# Fitting a nanobody to the aromatic and charged surface of WhiB7

This site on WhiB7, a probable transcriptional regulator from Mycobacterium tuberculosis, mixes aromatic rings with acidic and basic side chains. A binder has to cover the rings while leaving the charged groups either a partner or access to water. All structures and effects described here rest on computation rather than measurement.

Target sequence: MSVLTVPRQTPRQRLPVLPCHVGDPDLWFADTPAGLEVAKTLCVSCPIRRQCLAAALQRAEPWGVWGGEIFDQGSIVSHKRPRGRPRKDAVA

Starting nanobody: QLQLVESGGGLVQAGGSMRLSCAASRNIIMPIAGWHRQAPGKQRELVAKIKYTKITYADSVKGRFTISRDNTKNTVYLQMNSLKVEDTAVYYCAAYFLDARESYWGQGTQVTVSS

Predicted starting complex, target first:
């Protein structure tokens, strides 16, 4: 049995390219539903999507798209396409 | 450790003015920053936000509140004028930090507007 004294080497690996790092950052923080839905679609391909989502929940992210979900003050919000939603006064 | 620290809150009479500050614990770029508030028994609401060069205000504060940013001090401000009793709340800042690619909340500062 020989004793190894060589230092353990950790290879540096290239981090994966994340959609939100190469795209227009305003899209992930868009003020429009359409922009946010585009960002959600781009997050589908993110290799760390689940981790990103979990961390964003932990931080209670106030805004933006994280892990394919829209955040509002720490909560994930659903944003469905409108199908003739009721108006407040329901008279028109 | 990145932290946001609010200051400037306190007691003020209706019609008065107050300026809140939110300072980052180190020199960092905050391209998105904002102020939220929560009154007792109510949900937290956005008050004002700077996103790059775009500024957004809640309808209830438009024309009375002004958000601004001083990059040399890594600080975001909320100037509050013509204060009303309904502005009474705990005010929280939040900011997205560019190098961390994450947002964080401050601990909050109480603003009380007396009639």
């Amino acid at each position: 049995m020989s004793v190894l004294t060589v230092p353990r080497q950790t290879p540096r690996q290239r981090l994966p390219v994340l959609p939100c790092h190469v795209g227009d950052p305003d899209l992930w923080f868009a003020d429009t539903p359409a922009g946010l839905e585009v960002a959600k679609t781009l997050c589908v391909s993110c290799p760390i999507r689940r981790q990103c989502l979990a961390a964003a929940l932990q931080r209670a992210e106030p805004w933006g798209v994280w892990g394919g979900e829209i955040f509002d003050q720490g909560s994930i919000v659903s944003h469905k396409r409108p199908r003739g939603r009721p108006r407040k006064d329901a008279v028109a | 450790q990145l932290q946001l620290v609010e200051s400037g809150g306190g007691l003020v009479q209706a019609g008065g003015s107050m300026r809140l500050s939110c300072a980052a614990s180190r020199n960092i770029i905050m391209p998105i920053a904002g102020w939220h508030r929560q009154a007792p028994g109510k949900q937290r609401e956005l008050v004002a936000k700077i996103k790059y060069t775009k500024i957004t205000y809640a309808d209830s504060v438009k024309g009375r509140f002004t958000i601004s940013r001083d990059n040399t001090k890594n600080t975001v401000y909320l100037q509050m004028n013509s204060l009303k009793v309904e502005d009474t709340a705990v005010y929280y800042c939040a900011a997205y930090f560019l190098d961390a690619r994450e947002s964080y909340w401050g601990q909050g500062t109480q603003v009380t507007v007396s009639s």

Numbering is sequential along each chain, and residues belong to the binder unless marked as the target's. At the start, Ile32, Ala94 and Tyr96 cover the target's Phe29, Pro62, Trp63 and Trp66. The CDR2 lysines 49, 51 and 54 pair with target Asp31, while CDR3 runs along target residues 59 to 63.

## 1. Ser103Ile

Ser103Ile against the starting design: a large predicted advantage to the start. Ser103 hydrogen-bonds to the target's Glu61 and Trp63 and rests against its Pro62. Isoleucine has no hydroxyl and adds branched bulk, which probably disrupts this close polar fit. The variant has no reliable docked position, and serine stays.

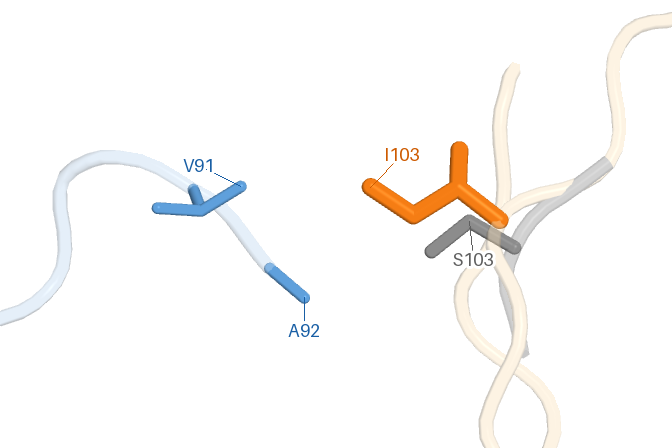
Ser103Ile with the old binder overlaid on the new pose, showing the old side chain in gray, the new in orange, and target Val91 and Ala92 in blue. These views use one predicted model apiece and draw its polar contacts as dashes; the text follows the consensus of the predictions, so the two can differ.

## 2. Arg101Thr/Glu102Trp

The Arg101Thr/Glu102Trp variant's predicted grip is far looser than before. Arg101 lies against target His21, and Glu102 forms a salt bridge with target Arg59. With both replaced, the binder cannot be placed with confidence. This variant alone cannot divide the blame, and neither swap is kept.

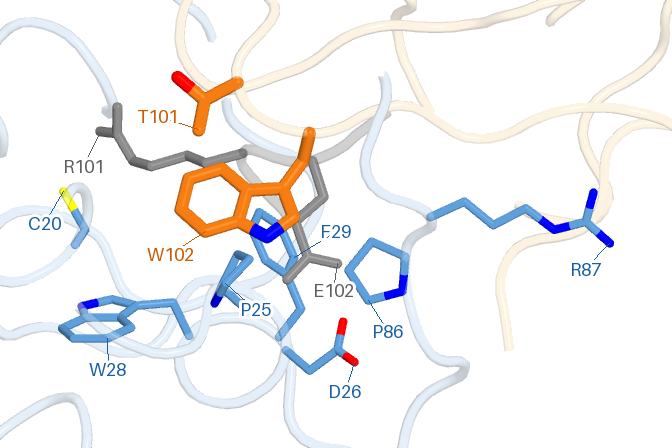
Arg101Thr/Glu102Trp, overlaid on the new pose near target Cys20, Pro25, Asp26, Trp28 and Phe29.

## 3. Arg101Tyr/Glu102Arg

Arg101Tyr/Glu102Arg is predicted to leave binding neither tighter nor looser. Tyr101 hydrogen-bonds to target His21 and spreads onto the target's Arg8, Gln9, Cys20 and Trp66. Arg102 still touches target Arg59, but like charges replace the salt bridge. Gains and costs may cancel, and the start remains the best design so far.

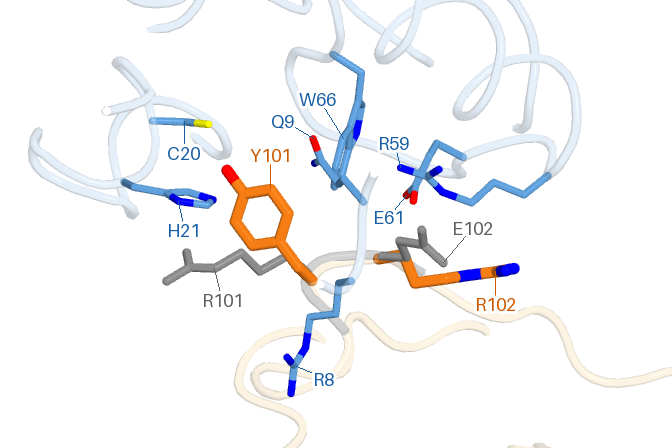
Arg101Tyr/Glu102Arg with target Arg8, Gln9, Cys20, His21, Arg59, Glu61 and Trp66.

## 4. Ala95Val/Glu102Tyr

For Ala95Val/Glu102Tyr, we'd expect much weaker binding than for the best design so far. Ala95 only grazes target Trp63, so valine may crowd its surroundings, while tyrosine gives up the salt bridge to target Arg59. No dependable complex emerges to separate these possibilities, and both swaps are dropped.

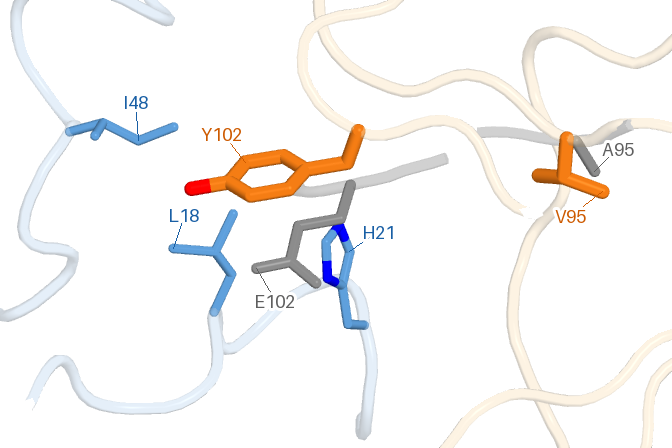
Ala95Val/Glu102Tyr, overlaid on the new pose near target Leu18, His21 and Ile48.

## 5. Gly34Glu/Glu102Asp

Computed for Gly34Glu/Glu102Asp: far weaker binding, with no settled binding geometry. Gly34 sits at the edge of target Trp63, where glutamate would introduce both bulk and charge. Aspartate keeps the charge at 102 but shortens its reach toward target Arg59. Either could be responsible, and neither goes forward.

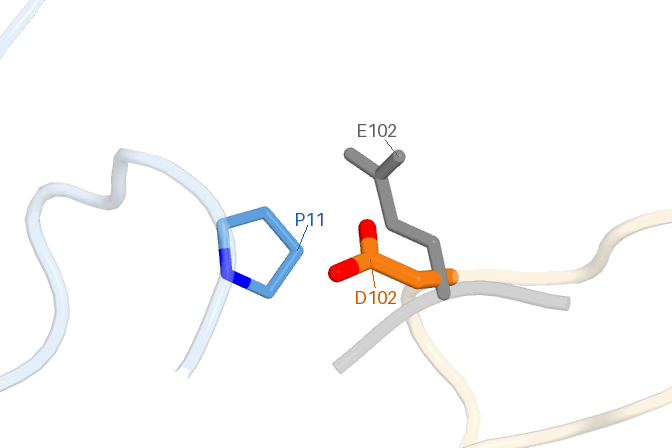
Glu102Asp, overlaid on the new pose near target Pro11.

## 6. Tyr52Arg

Tyr52Arg against the best design so far: a predicted tie. Tyr52 leans on target Asp26, whereas arginine makes a backbone hydrogen bond there and a salt bridge to target Asp24. Lys51 meanwhile loses its bridge to target Asp26, so the swap may simply relocate a charge pair. Tyrosine stays.

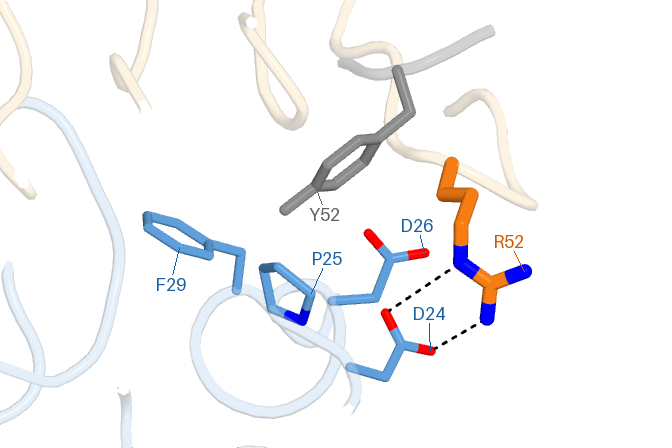
Tyr52Arg with target Asp24, Pro25, Asp26 and Phe29.

## 7. Lys54Arg

The Lys54Arg variant's modelled grip is no tighter or looser than before. Arginine preserves the salt bridge to target Asp31 and adds packing there, while Tyr52 and Trp105 lose packing against target Asp26 and Ala60, respectively. Either positive side chain seems to serve, and lysine is retained.

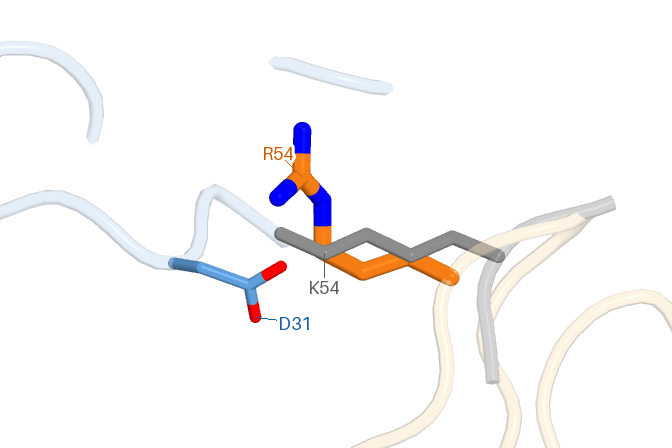
Lys54Arg beside target Asp31.

## 8. Glu102Trp

Glu102Trp is predicted to make the nanobody a far looser binder. A flexible, charged partner for target Arg59 becomes a large rigid ring, and no trustworthy pose results. This swap is damaging on its own, so it could account for variant 2 without any harm from Thr101. It is discarded.

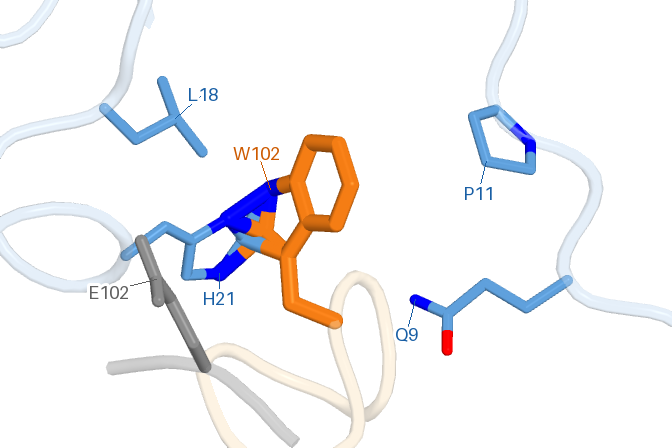
Glu102Trp, overlaid on the new pose near target Gln9, Pro11, Leu18 and His21.

## 9. Ile29Asn

For Ile29Asn, we'd expect slightly stronger binding than for the best design so far. Neither residue at this CDR1 position makes lasting contact with the target, so contacts do not explain the gain. A polar side chain may suit the loop better. Asn29 is carried forward.

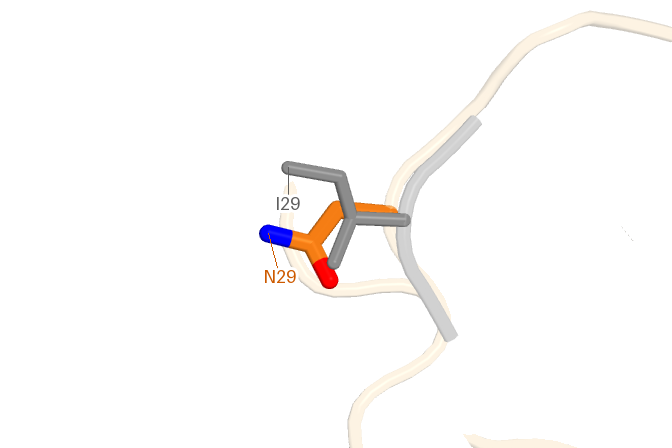
Ile29Asn, overlaid on the new pose, with no target residue near enough to draw.

## 10. Arg101Tyr

Computed for Arg101Tyr: weaker binding to the target. In the best design so far, Arg101 both touches and hydrogen-bonds to target His21. Tyrosine keeps the packing and reaches target Met1, but the hydrogen bond goes, as does the bridge from Glu102 to target Arg59. These polar losses plausibly outweigh the added packing, and arginine stays.

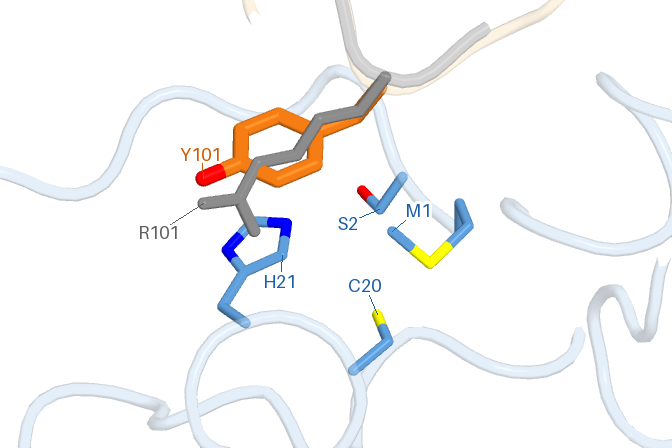
Arg101Tyr with target Met1, Ser2, Cys20 and His21.

## 11. Ile32Leu

Ile32Leu against the best design so far: a tie in predicted binding. Both isomers lie on the target's Phe29 and Trp63, and Lys51 gains packing against target Asp26. The rings appear to accept either branching pattern. The swap is not adopted from this variant.

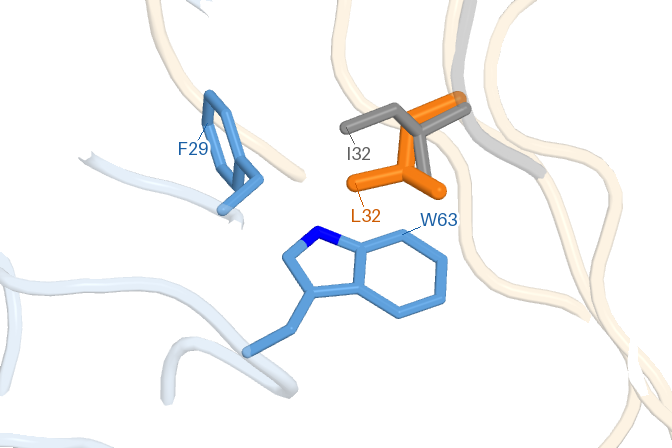
Ile32Leu with target Phe29 and Trp63.

## 12. Ile32Leu/Glu102Arg

The Ile32Leu/Glu102Arg variant's predicted grip is tighter than before. Leu32 covers the same rings, and Arg102 stays against target Arg59 despite losing the salt bridge. His36 gains packing on target Trp63 and a hydrogen bond to target Gln73, while Arg44 loses its backbone bond to that glutamine.

Since Ile32Leu alone is neutral, the gain points to Arg102, at least alongside leucine. Arginines can stack despite their charge, and the interface may settle more favorably around His36. Both swaps are carried forward.

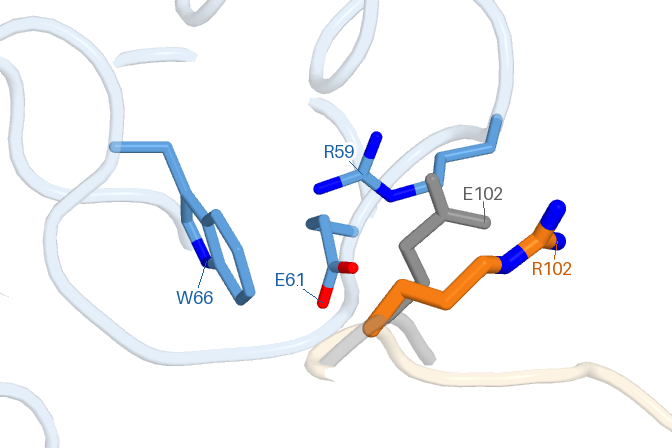
Glu102Arg with target Arg59, Glu61 and Trp66.

## 13. Leu98Arg/Arg101Tyr

Leu98Arg/Arg101Tyr is expected to make the binder neither tighter nor looser. Arg98 reaches target Pro25, whereas leucine has no regular partner, and Tyr101 takes over the contact with target His21. The extra contact brings no evident benefit, and neither swap is kept.

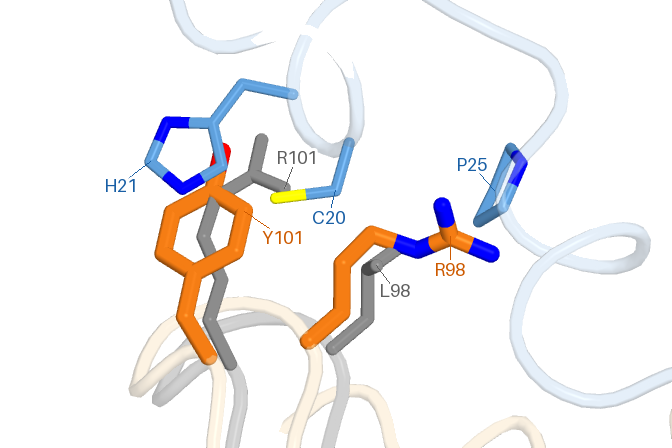
Leu98Arg/Arg101Tyr with target Cys20, His21 and Pro25.

## 14. Arg101Tyr

For Arg101Tyr alone, now beside Arg102, we'd expect binding on par with the best design so far. Both side chains simply rest on target His21. The hydrogen bond and salt bridge lost in variant 10 are already absent, which may explain why the same swap now carries no apparent cost. Arg101 remains.

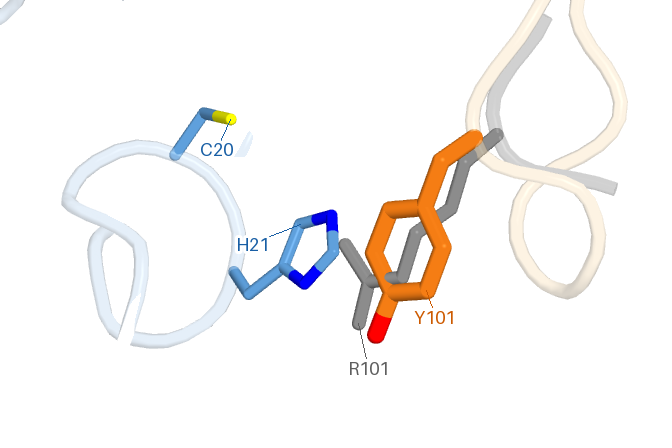
Arg101Tyr with target Cys20 and His21.

## 15. Ile55Leu/Phe97Asp

Computed for Ile55Leu/Phe97Asp: slightly tighter binding. Neither position consistently touches the target before or after, and Tyr52 loses its packing on target Asp26, so the contacts leave the gain unexplained. An effect on loop shape is possible, but neither swap can be credited separately. Both are carried forward.

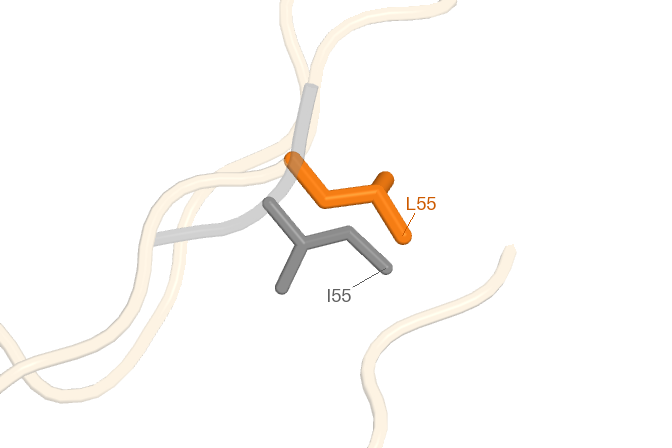
Ile55Leu, with no target residue close enough to show.

## 16. Tyr52Leu/Ala94Phe

Tyr52Leu/Ala94Phe against the best design so far: a large predicted disadvantage for the variant, whose placement becomes uncertain. Tyr52 only brushes the target's Pro25 and Asp26, while Ala94 sits directly against its Pro62 and Trp63. Forcing a phenyl ring into that space is the likelier cause, though it is not isolated. Both swaps are dropped.

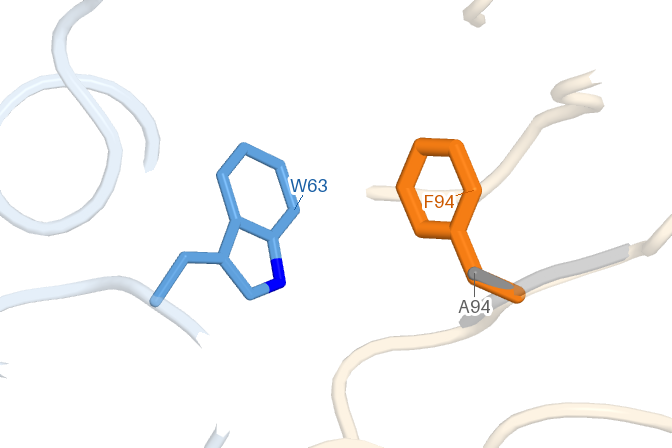
Ala94Phe, overlaid on the new pose near target Trp63.

## 17. Gly34Leu

The Gly34Leu variant's computed grip is far looser than before, and no convincing complex forms. Glycine scarcely meets target Trp63, but its lack of a side chain may be what leaves room for the ring. Leucine is uncharged, so bulk alone could also explain variant 5. Glycine stays.

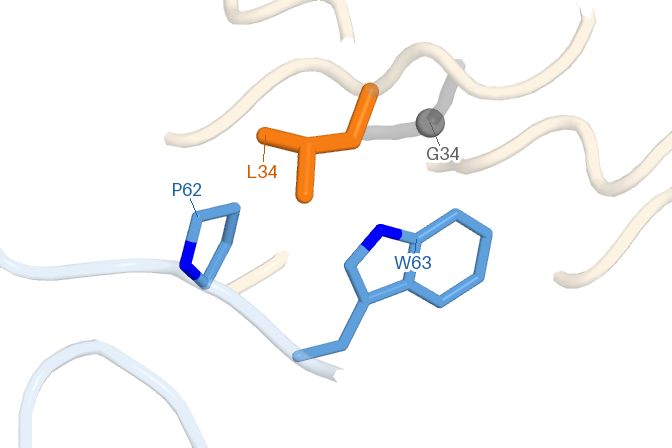
Gly34Leu with target Pro62 and Trp63.

## 18. Arg102Trp

Arg102Trp is predicted to give a much looser binder. Tryptophan keeps contact with target Arg59 and adds the target's Val3, Leu4 and Trp66. However, His36 loses its hydrogen bond to target Gln73, and Lys49 leaves target Trp63. The ring may gain peripheral contact by disturbing the central fit, consistent with variant 8. Arginine is retained.

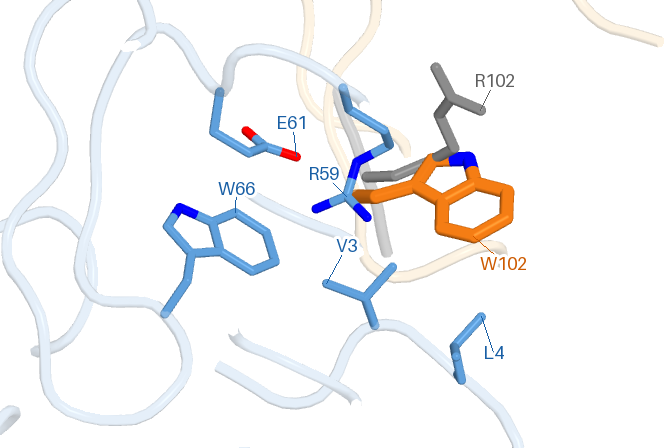
Arg102Trp with target Val3, Leu4, Arg59, Glu61 and Trp66.

## The resulting design

The best design overall is variant 15, which carries Ile29Asn/Ile32Leu/Ile55Leu/Phe97Asp/Glu102Arg. Its predicted binding is far better than the start's, with moderate confidence in the modelled interface.

Final sequence: QLQLVESGGGLVQAGGSMRLSCAASRNINMPLAGWHRQAPGKQRELVAKIKYTKLTYADSVKGRFTISRDNTKNTVYLQMNSLKVEDTAVYYCAAYDLDARRSYWGQGTQVTVSS

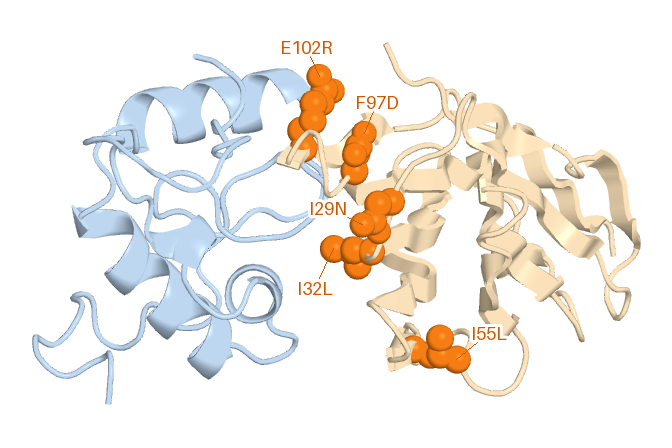
The whole final complex, with the target pale blue, the binder pale orange and side chains that differ from the start as orange spheres.

## What WhiB7 wants from a binder

The predictions favor a close hydrophobic fit over the target's Phe29, Pro62, Trp63 and Trp66, supplied by leucine or isoleucine at 32, Tyr96 and the small residues Gly34 and Ala94. They favor keeping the positive charges at 49, 51 and 54 opposite the target's Asp31 and Asp26, with lysine or arginine acceptable at 54. Ser103 provides hydrogen bonds to target Glu61 and Trp63, supported by Trp105 at the backbone of target Ala60 and by His36 at target Gln73.

At 102, the predictions favor a long, flexible, charged side chain, with arginine preferred alongside Leu32 even though it faces target Arg59. Arg101 is the safer partner for target His21, since tyrosine's effect depends on its neighbors. Small gains can also come from loop positions outside the interface.

The predictions argue against tryptophan at 102, isoleucine at 103 and bulk at 34 or, less certainly, at 94. Extra contact around the rim appears to be worth less than preserving the fit around target Trp63.